Biochemist: What is the target, and what does the binder start from?
Target, an anti-sigma factor antagonist from Nonomuraea, possibly one domain of it: MTERLEVADFVIDFRIVVVSAGGVLDLETSPILQSRLVQALALHHPPHLVIDLSGVTYADSFGLTVLLATDRHVRSAGGRLLVCATGLVMRKTLAERGLDRVLDVRPTLAEAVRALHPPRPAWGDPPE
Starting binder, a nanobody: QVQLVESGGGLVQAGGSLRLSCAASGYTSSINAMGWFRQAPGKEREGVAAMFFISGEKLYADSVKGRFTISRDKGKNTVYLQMDSLKPEDTATYYCAASPFTSGYPSQQQWGQGTQVTVSS

Folding the sequences together gives this model.
């Protein structure tokens, strides 16, 4: 059977995990994404994670709950989560549900990854 | 298990071009992302480019953006890195990586053995 949601994960820069999803994100498929996010959170501490929703064509409230739960866990573990949504429909869906006020949502994967990079010490000043 | 084999490395003068390839073999049915990393002697391994097959999104390190292009061969588990306008600071061992996933186990990224790229002045 073809999965209605596909998920991939990939580690960049040793400690940033990108979890990319495509297809339909709803009550039936959200466990697939949740399982991969749990695995990704276990790879590095503190967790630095980007969820790439650019391939998601439909999402409902049940599917989107996974994002909020992941964000809560990441923050409690001292990490950061960013979300990438290149499609206007997904960005509008996130905005209409107020999720863009809770989650850091960027329009491209490159922008999300760049924003997630840990801050370097101030340029020109040595660390304390 | 997935096996990754890089090829296409070599010695080239600054301003030149090389094309790296990475062929994935073995248990490849779940590869949905592949990328390139590099490591110069005495430095940390860094990401160069990545491609996410599900979303079609690509990533490039700022230092190579506009000069390097990642692409894939449709119908094969092979990715390429076209490297143009090469500079001496691009000298490194280049590694291919893929993220195969098998049900029931944590995702583990697989690595090739690396191919040397040397850019002379």

Structural biologist: Proteins of this family help control bacterial transcription by binding anti-sigma factors. The site is a greasy strand surface centered on the target's Phe10, with Ile12 and Val18 nearby and the helix residues Leu109, Ala110 and Val113 alongside. Polar and charged groups surround it: Glu6, Asp9, Ser20 and Arg36. Numbers run straight along each chain, not in an antibody scheme. Every structure and ranking here is computed; nobody has measured binding.

Biochemist: The first step is G35W, in CDR1. What happens?

Structural biologist: It ranks far lower in the prediction, so the starting sequence stays the working design. The binder's Gly35 sits at the edge of the target's Phe10, making little contact. The model cannot place Trp35 reliably, so its contacts can't be read. The likely problem is size: a large ring where there was no side chain.

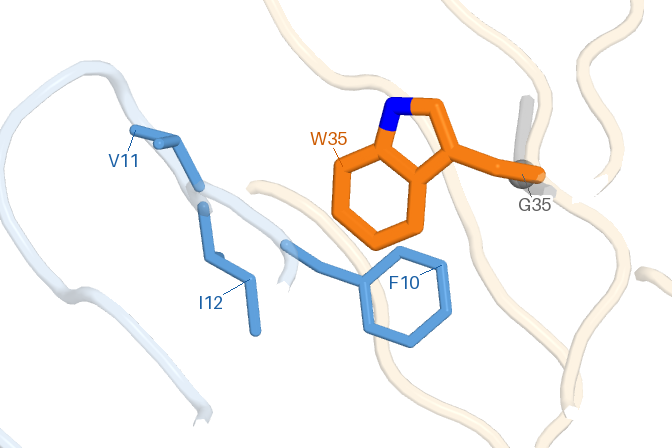
G35W in close-up, with the old residue gray, the new one orange and the target's Phe10, Val11 and Ile12 blue. Dashes in these pictures mark polar contacts in a single prediction; only those that persist from model to model count as bonds in the text.

Biochemist: Next is A98R, in CDR3.

Structural biologist: This one ranks level with the working design, which is kept. Ala98 only grazes the target's Phe10, and Arg98 does the same. The long, charged side chain finds no partner, which probably explains why so little changes.

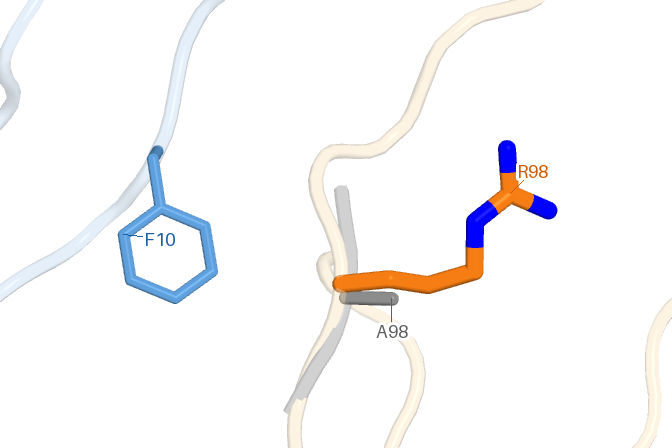
A98R in close-up, beside the target's Phe10.

Biochemist: And I54R, in CDR2?

Structural biologist: It comes out ahead in the prediction and becomes the working design. Ile54 packs against the target's Glu6, Val7, Ala8 and Ala21; Arg54 forms a salt bridge with Glu6 and rests on Gly55. Pairing opposite charges probably helps, but the whole pose shifts, so the gain may not all come from that contact. Binder Asn32 now hydrogen-bonds to the target's Ser20, and Phe101 reaches Val7, while Ser55 loses its hydrogen bond to Asp52.

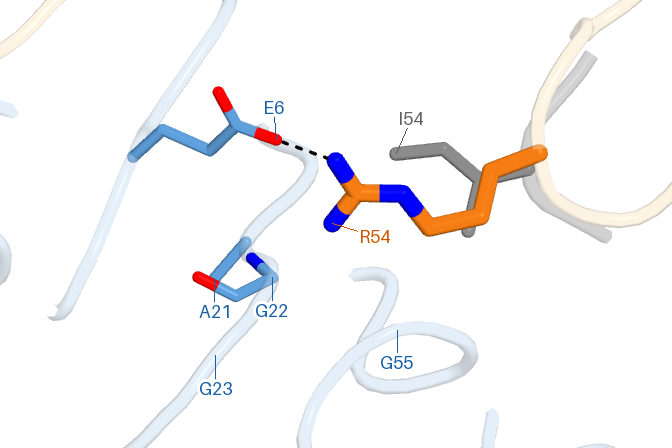
I54R in close-up, the old binder laid onto the new pose, with the target's Glu6, Ala21, Gly22, Gly23 and Gly55.

Biochemist: With Arg54 in place, the next replacement is E57D, also in CDR2.

Structural biologist: The two designs rank about equal, and the working design stays. The side chain of Glu57 hydrogen-bonds to the backbone of the target's Leu109 and packs against Leu109 and Thr108. Asp57 keeps everything but the Thr108 contact. It has the same charge on a shorter side chain, which fits the small effect.

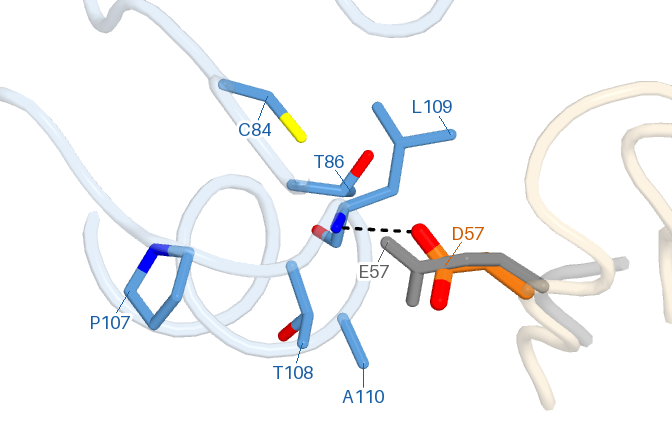
E57D in close-up, with the target's Cys84, Thr86, Pro107, Thr108, Leu109 and Ala110.

Biochemist: Now four together: A33S + F52W + R54S + S55P.

Structural biologist: The set ranks lower, and the working design is unchanged. Ser33 still packs against the target's Phe10, and Trp52 keeps Phe52's contacts with Phe10, Ile12, Val18 and Leu109. Pro55, like Ser55, has only marginal contact. Ser54, however, loses the salt bridge with Glu6. That is the clearest loss and a plausible cause, though four simultaneous replacements can't be separated.

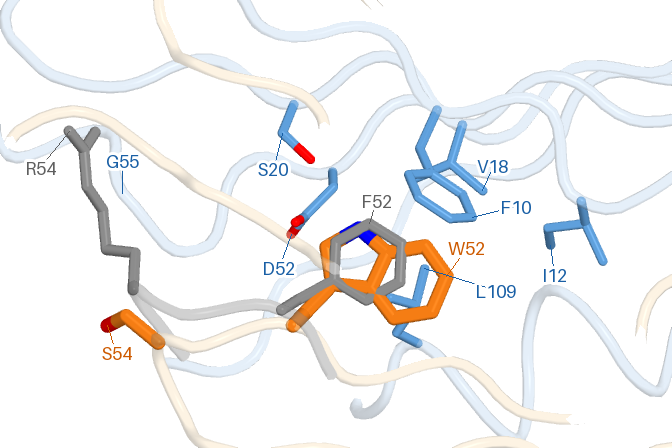
F52W and R54S in close-up, with the target's Phe10, Ile12, Val18, Ser20, Asp52, Gly55 and Leu109.

Biochemist: Then N32T, in CDR1.

Structural biologist: N32T falls far behind in the prediction, so Asn32 stays. Asn32 packs against the target's Ala8 and hydrogen-bonds to Ser20; Thr32 keeps only the packing. The shorter side chain probably can't hold the Ser20 bond. Elsewhere, binder Thr102 loses its hydrogen bond to Arg36, and Phe101 loses its packing on Ser20.

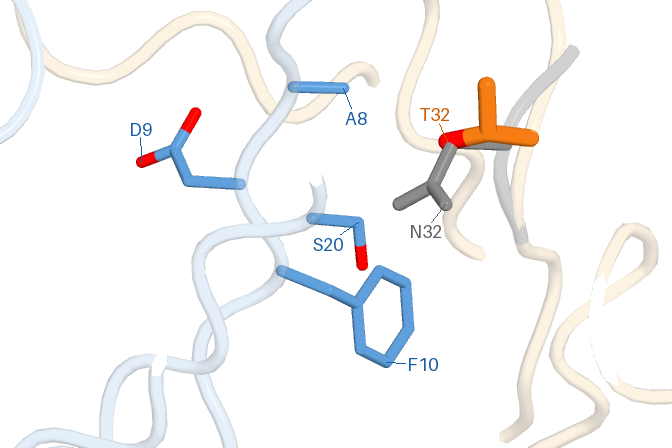
N32T in close-up, with the target's Ala8, Asp9, Phe10 and Ser20.

Biochemist: Another set: F52P + R54K + F101Y + Y105D.

Structural biologist: Far lower again, with no change to the working design. None of the four new residues is placed reliably. At stake are Phe52's packing around the target's Phe10, Arg54's salt bridge with Glu6, Phe101's packing on Glu6, Val7, Ala8 and Ser20, and a hydrogen bond from Tyr105's backbone to Arg36. Pro52 gives up an aromatic ring in a greasy area, which may contribute, but the set doesn't say which replacement does the harm.

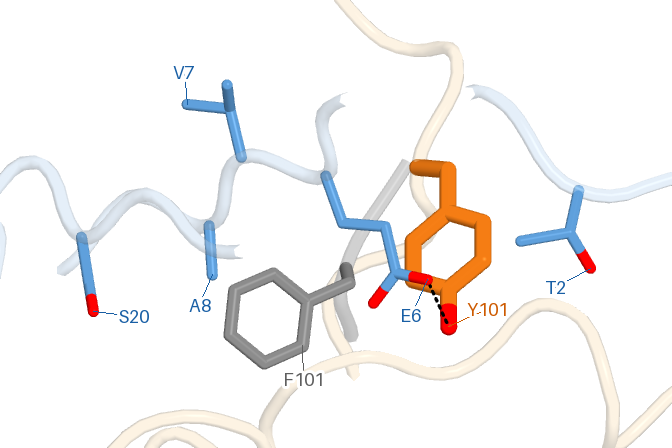
F101Y in close-up, with the target's Thr2, Glu6, Val7, Ala8 and Ser20.

Biochemist: What about P100T, in CDR3?

Structural biologist: P100T ranks higher, and Thr100 joins Arg54 in the working design. The contacts don't explain why: Pro100 and Thr100 both lie at the margin of the target's Val7 and Ala8, and nothing else in the interface is seen to change.

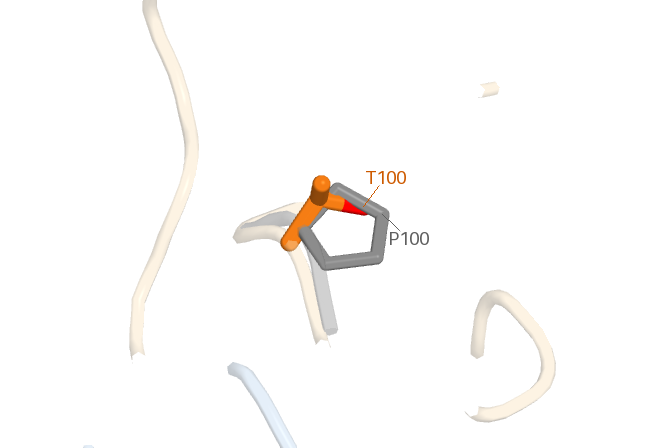
P100T in close-up, with no target residue near enough to be drawn.

Biochemist: Position 32 comes up again, as N32R.

Structural biologist: It comes out far behind, and Asn32 remains. Arg32 still packs against the target's Ala8 and gains a salt bridge with Glu6, but the hydrogen bond to Ser20 goes. Phe101 also loses its packing on Val7, Ala8 and Ser20. Thr32 and Arg32 both lack the Ser20 bond, so that contact probably matters, and the new salt bridge doesn't make up for what is lost.

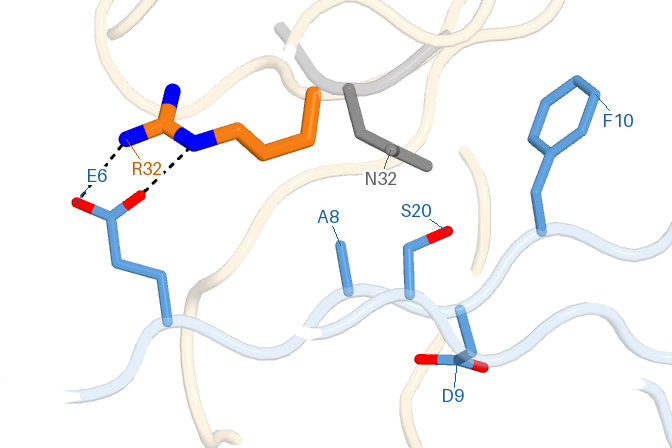
N32R in close-up, with the target's Glu6, Ala8, Asp9, Phe10 and Ser20.

Biochemist: Next, S99I + T100I + F101K + Q109W, all in CDR3.

Structural biologist: The prediction puts this set far lower, and the working design holds. The new residues have no dependable placement. Before the step, the side chains of Ser99 and Gln109 hydrogen-bond to the backbones of the target's Asp9 and Val11, and Phe101 packs across Glu6, Val7, Ala8, Ser20 and Ala21. Ile99 cannot make a side-chain hydrogen bond, a likely part of the cost, but the shares can't be divided.

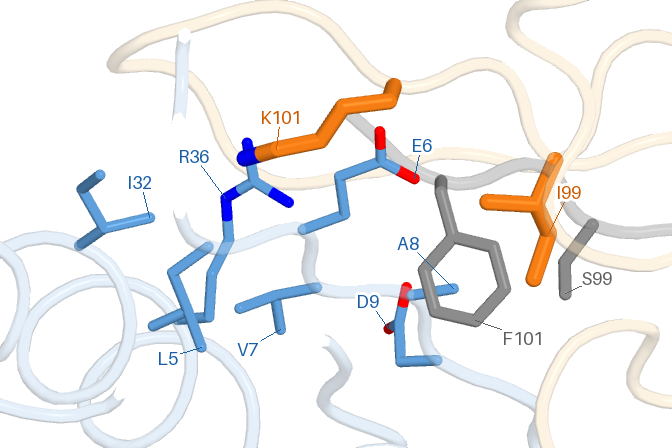
S99I and F101K in close-up, with the target's Leu5, Glu6, Val7, Ala8, Asp9, Ile32 and Arg36.

Biochemist: And S29D, in CDR1?

Structural biologist: There is no real difference in rank, so Ser29 stays. Neither Ser29 nor Asp29 makes lasting contact with the target, which probably accounts for the indifference.

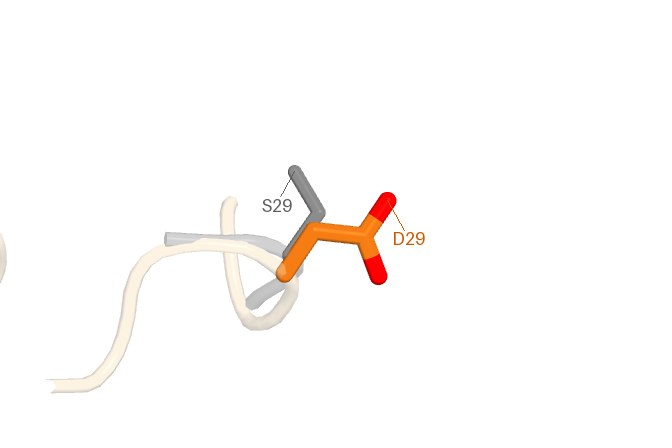
S29D in close-up, with no target residue near enough to be drawn.

Biochemist: Position 35 returns with a smaller replacement than Trp: G35L.

Structural biologist: G35L ranks far lower, leaving the working design as it is. Leu35 does gain packing on the target's Phe10. Meanwhile Phe37 loses Phe10, Phe52 loses Val18, and Leu59 loses Leu109. As with Trp35, added bulk is the likely trouble, here apparently disturbing its neighbors.

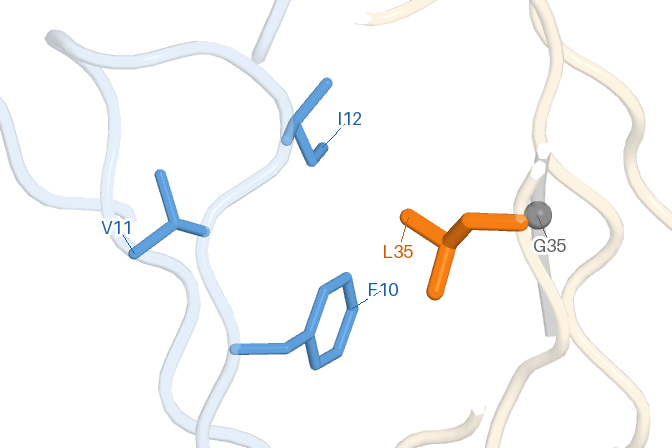
G35L in close-up, with the target's Phe10, Val11 and Ile12.

Biochemist: Now S30N + A50Q + R54I + E57D, which puts Ile back at 54.

Structural biologist: The set comes out ahead, and all four enter the working design beside Thr100. Asn30, like Ser30, has no lasting contact. Gln50 packs against the target's Phe10 and Ile12, where Ala50 only grazes Phe10. Ile54 gives up the salt bridge with Glu6 and packs on Ser54 and Gly55. Asp57 keeps its side-chain hydrogen bond to Leu109's backbone. Gln50's larger contact may help, but no single replacement can be credited.

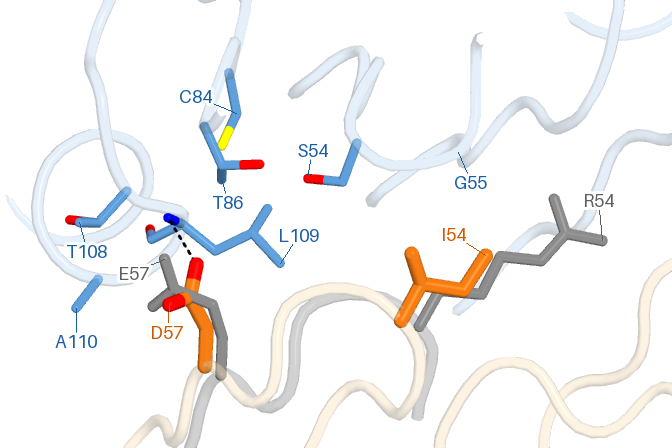
R54I and E57D in close-up, with the target's Ser54, Gly55, Cys84, Thr86, Thr108, Leu109 and Ala110.

Biochemist: On that design, I54S + A97G + Y105D + S107R.

Structural biologist: Far lower, so none is kept. Ser54 loses Ile54's packing on the target's Ser54 and Gly55, and Gly97 hardly meets Phe10, where Ala97 packs. Asp105 and Arg107 lose marginal contacts with Arg36. A new salt bridge between binder Asp62 and target Arg120 doesn't compensate. Trimming greasy side chains at 54 and 97 probably hurts, though the set leaves the blame shared.

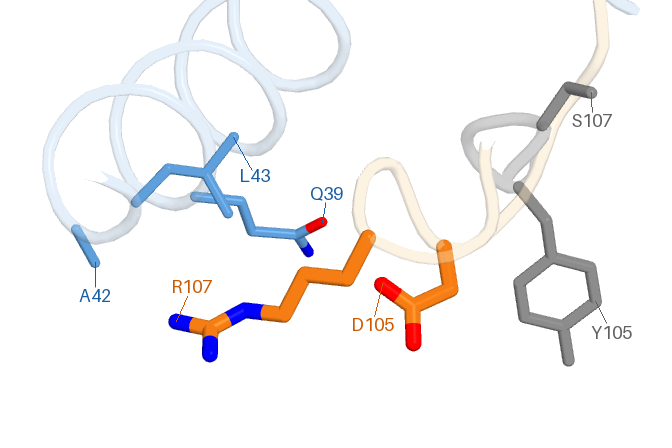
Y105D and S107R in close-up, the old binder laid onto the new pose, with the target's Gln39, Ala42 and Leu43.

Biochemist: And G104W, in CDR3?

Structural biologist: This ranks far lower too, and Gly104 stays. Gly104's backbone hydrogen-bonds to the target's Arg36; Trp104 instead packs against Pro31 and Ile32. Asn32 loses Ser20, and Ile54 loses Ser54 and Gly55. The bulky ring probably disrupts the fit, despite new hydrogen bonds from Ser107 to Asp9 and Arg36.

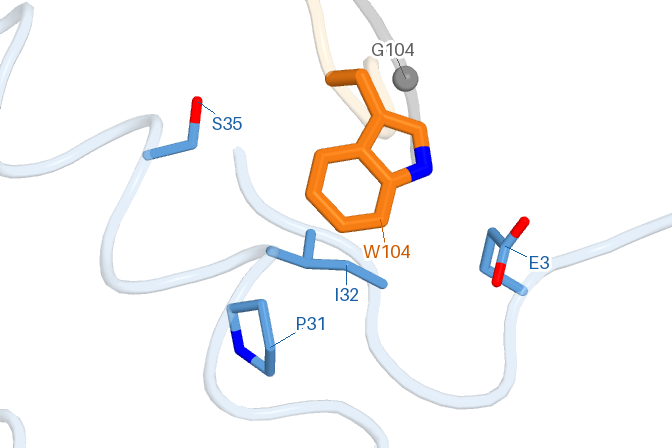
G104W in close-up, with the target's Glu3, Pro31, Ile32 and Ser35.

Biochemist: Where does that leave the best design?

Structural biologist: It is the working design from the S30N + A50Q + R54I + E57D step. It differs from the start by those Asn30, Gln50 and Asp57 replacements plus Thr100, with Ile54 restored, and it ranks far higher than the start in the prediction.
Final binder: QVQLVESGGGLVQAGGSLRLSCAASGYTSNINAMGWFRQAPGKEREGVAQMFFISGDKLYADSVKGRFTISRDKGKNTVYLQMDSLKPEDTATYYCAASTFTSGYPSQQQWGQGTQVTVSS

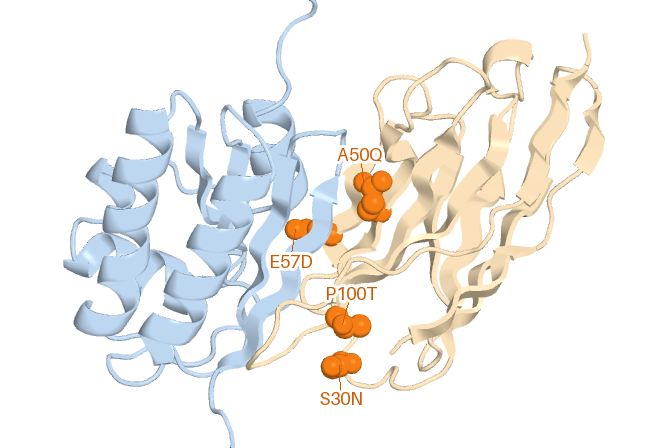
The whole final complex, target pale blue and binder pale orange, with the side chains that differ from the start as orange spheres.

Biochemist: So what does this target want from a binder?

Structural biologist: The predictions favor a greasy core around the target's Phe10, built by Ala33, Phe37, Phe52 and Ala97, with Leu59 covering the helix. Gln50 adds to it, though its benefit is seen only in company. Phe101 covers the strand from Glu6 to Ala8; Tyr and Lys there appear only in sets that rank far lower.

Around that core, polar side chains need to match the target. Asn32 is the best supported, since Thr and Arg each fail alone in the prediction. Ser99 and Gln109 reach the strand's backbone, and an acid at 57, Glu or Asp, reaches Leu109's. Position 54 accepts Arg or Ile depending on its surroundings, while both sets containing Ser54 rank lower. Thr100 is favored over Pro100 for reasons the contacts don't show.

What to avoid is bulk at Gly35, where Trp and Leu both rank far lower, and Trp at Gly104. A new contact, even a salt bridge, is poor compensation if it disturbs Asn32, Phe101 or the packing around Phe10.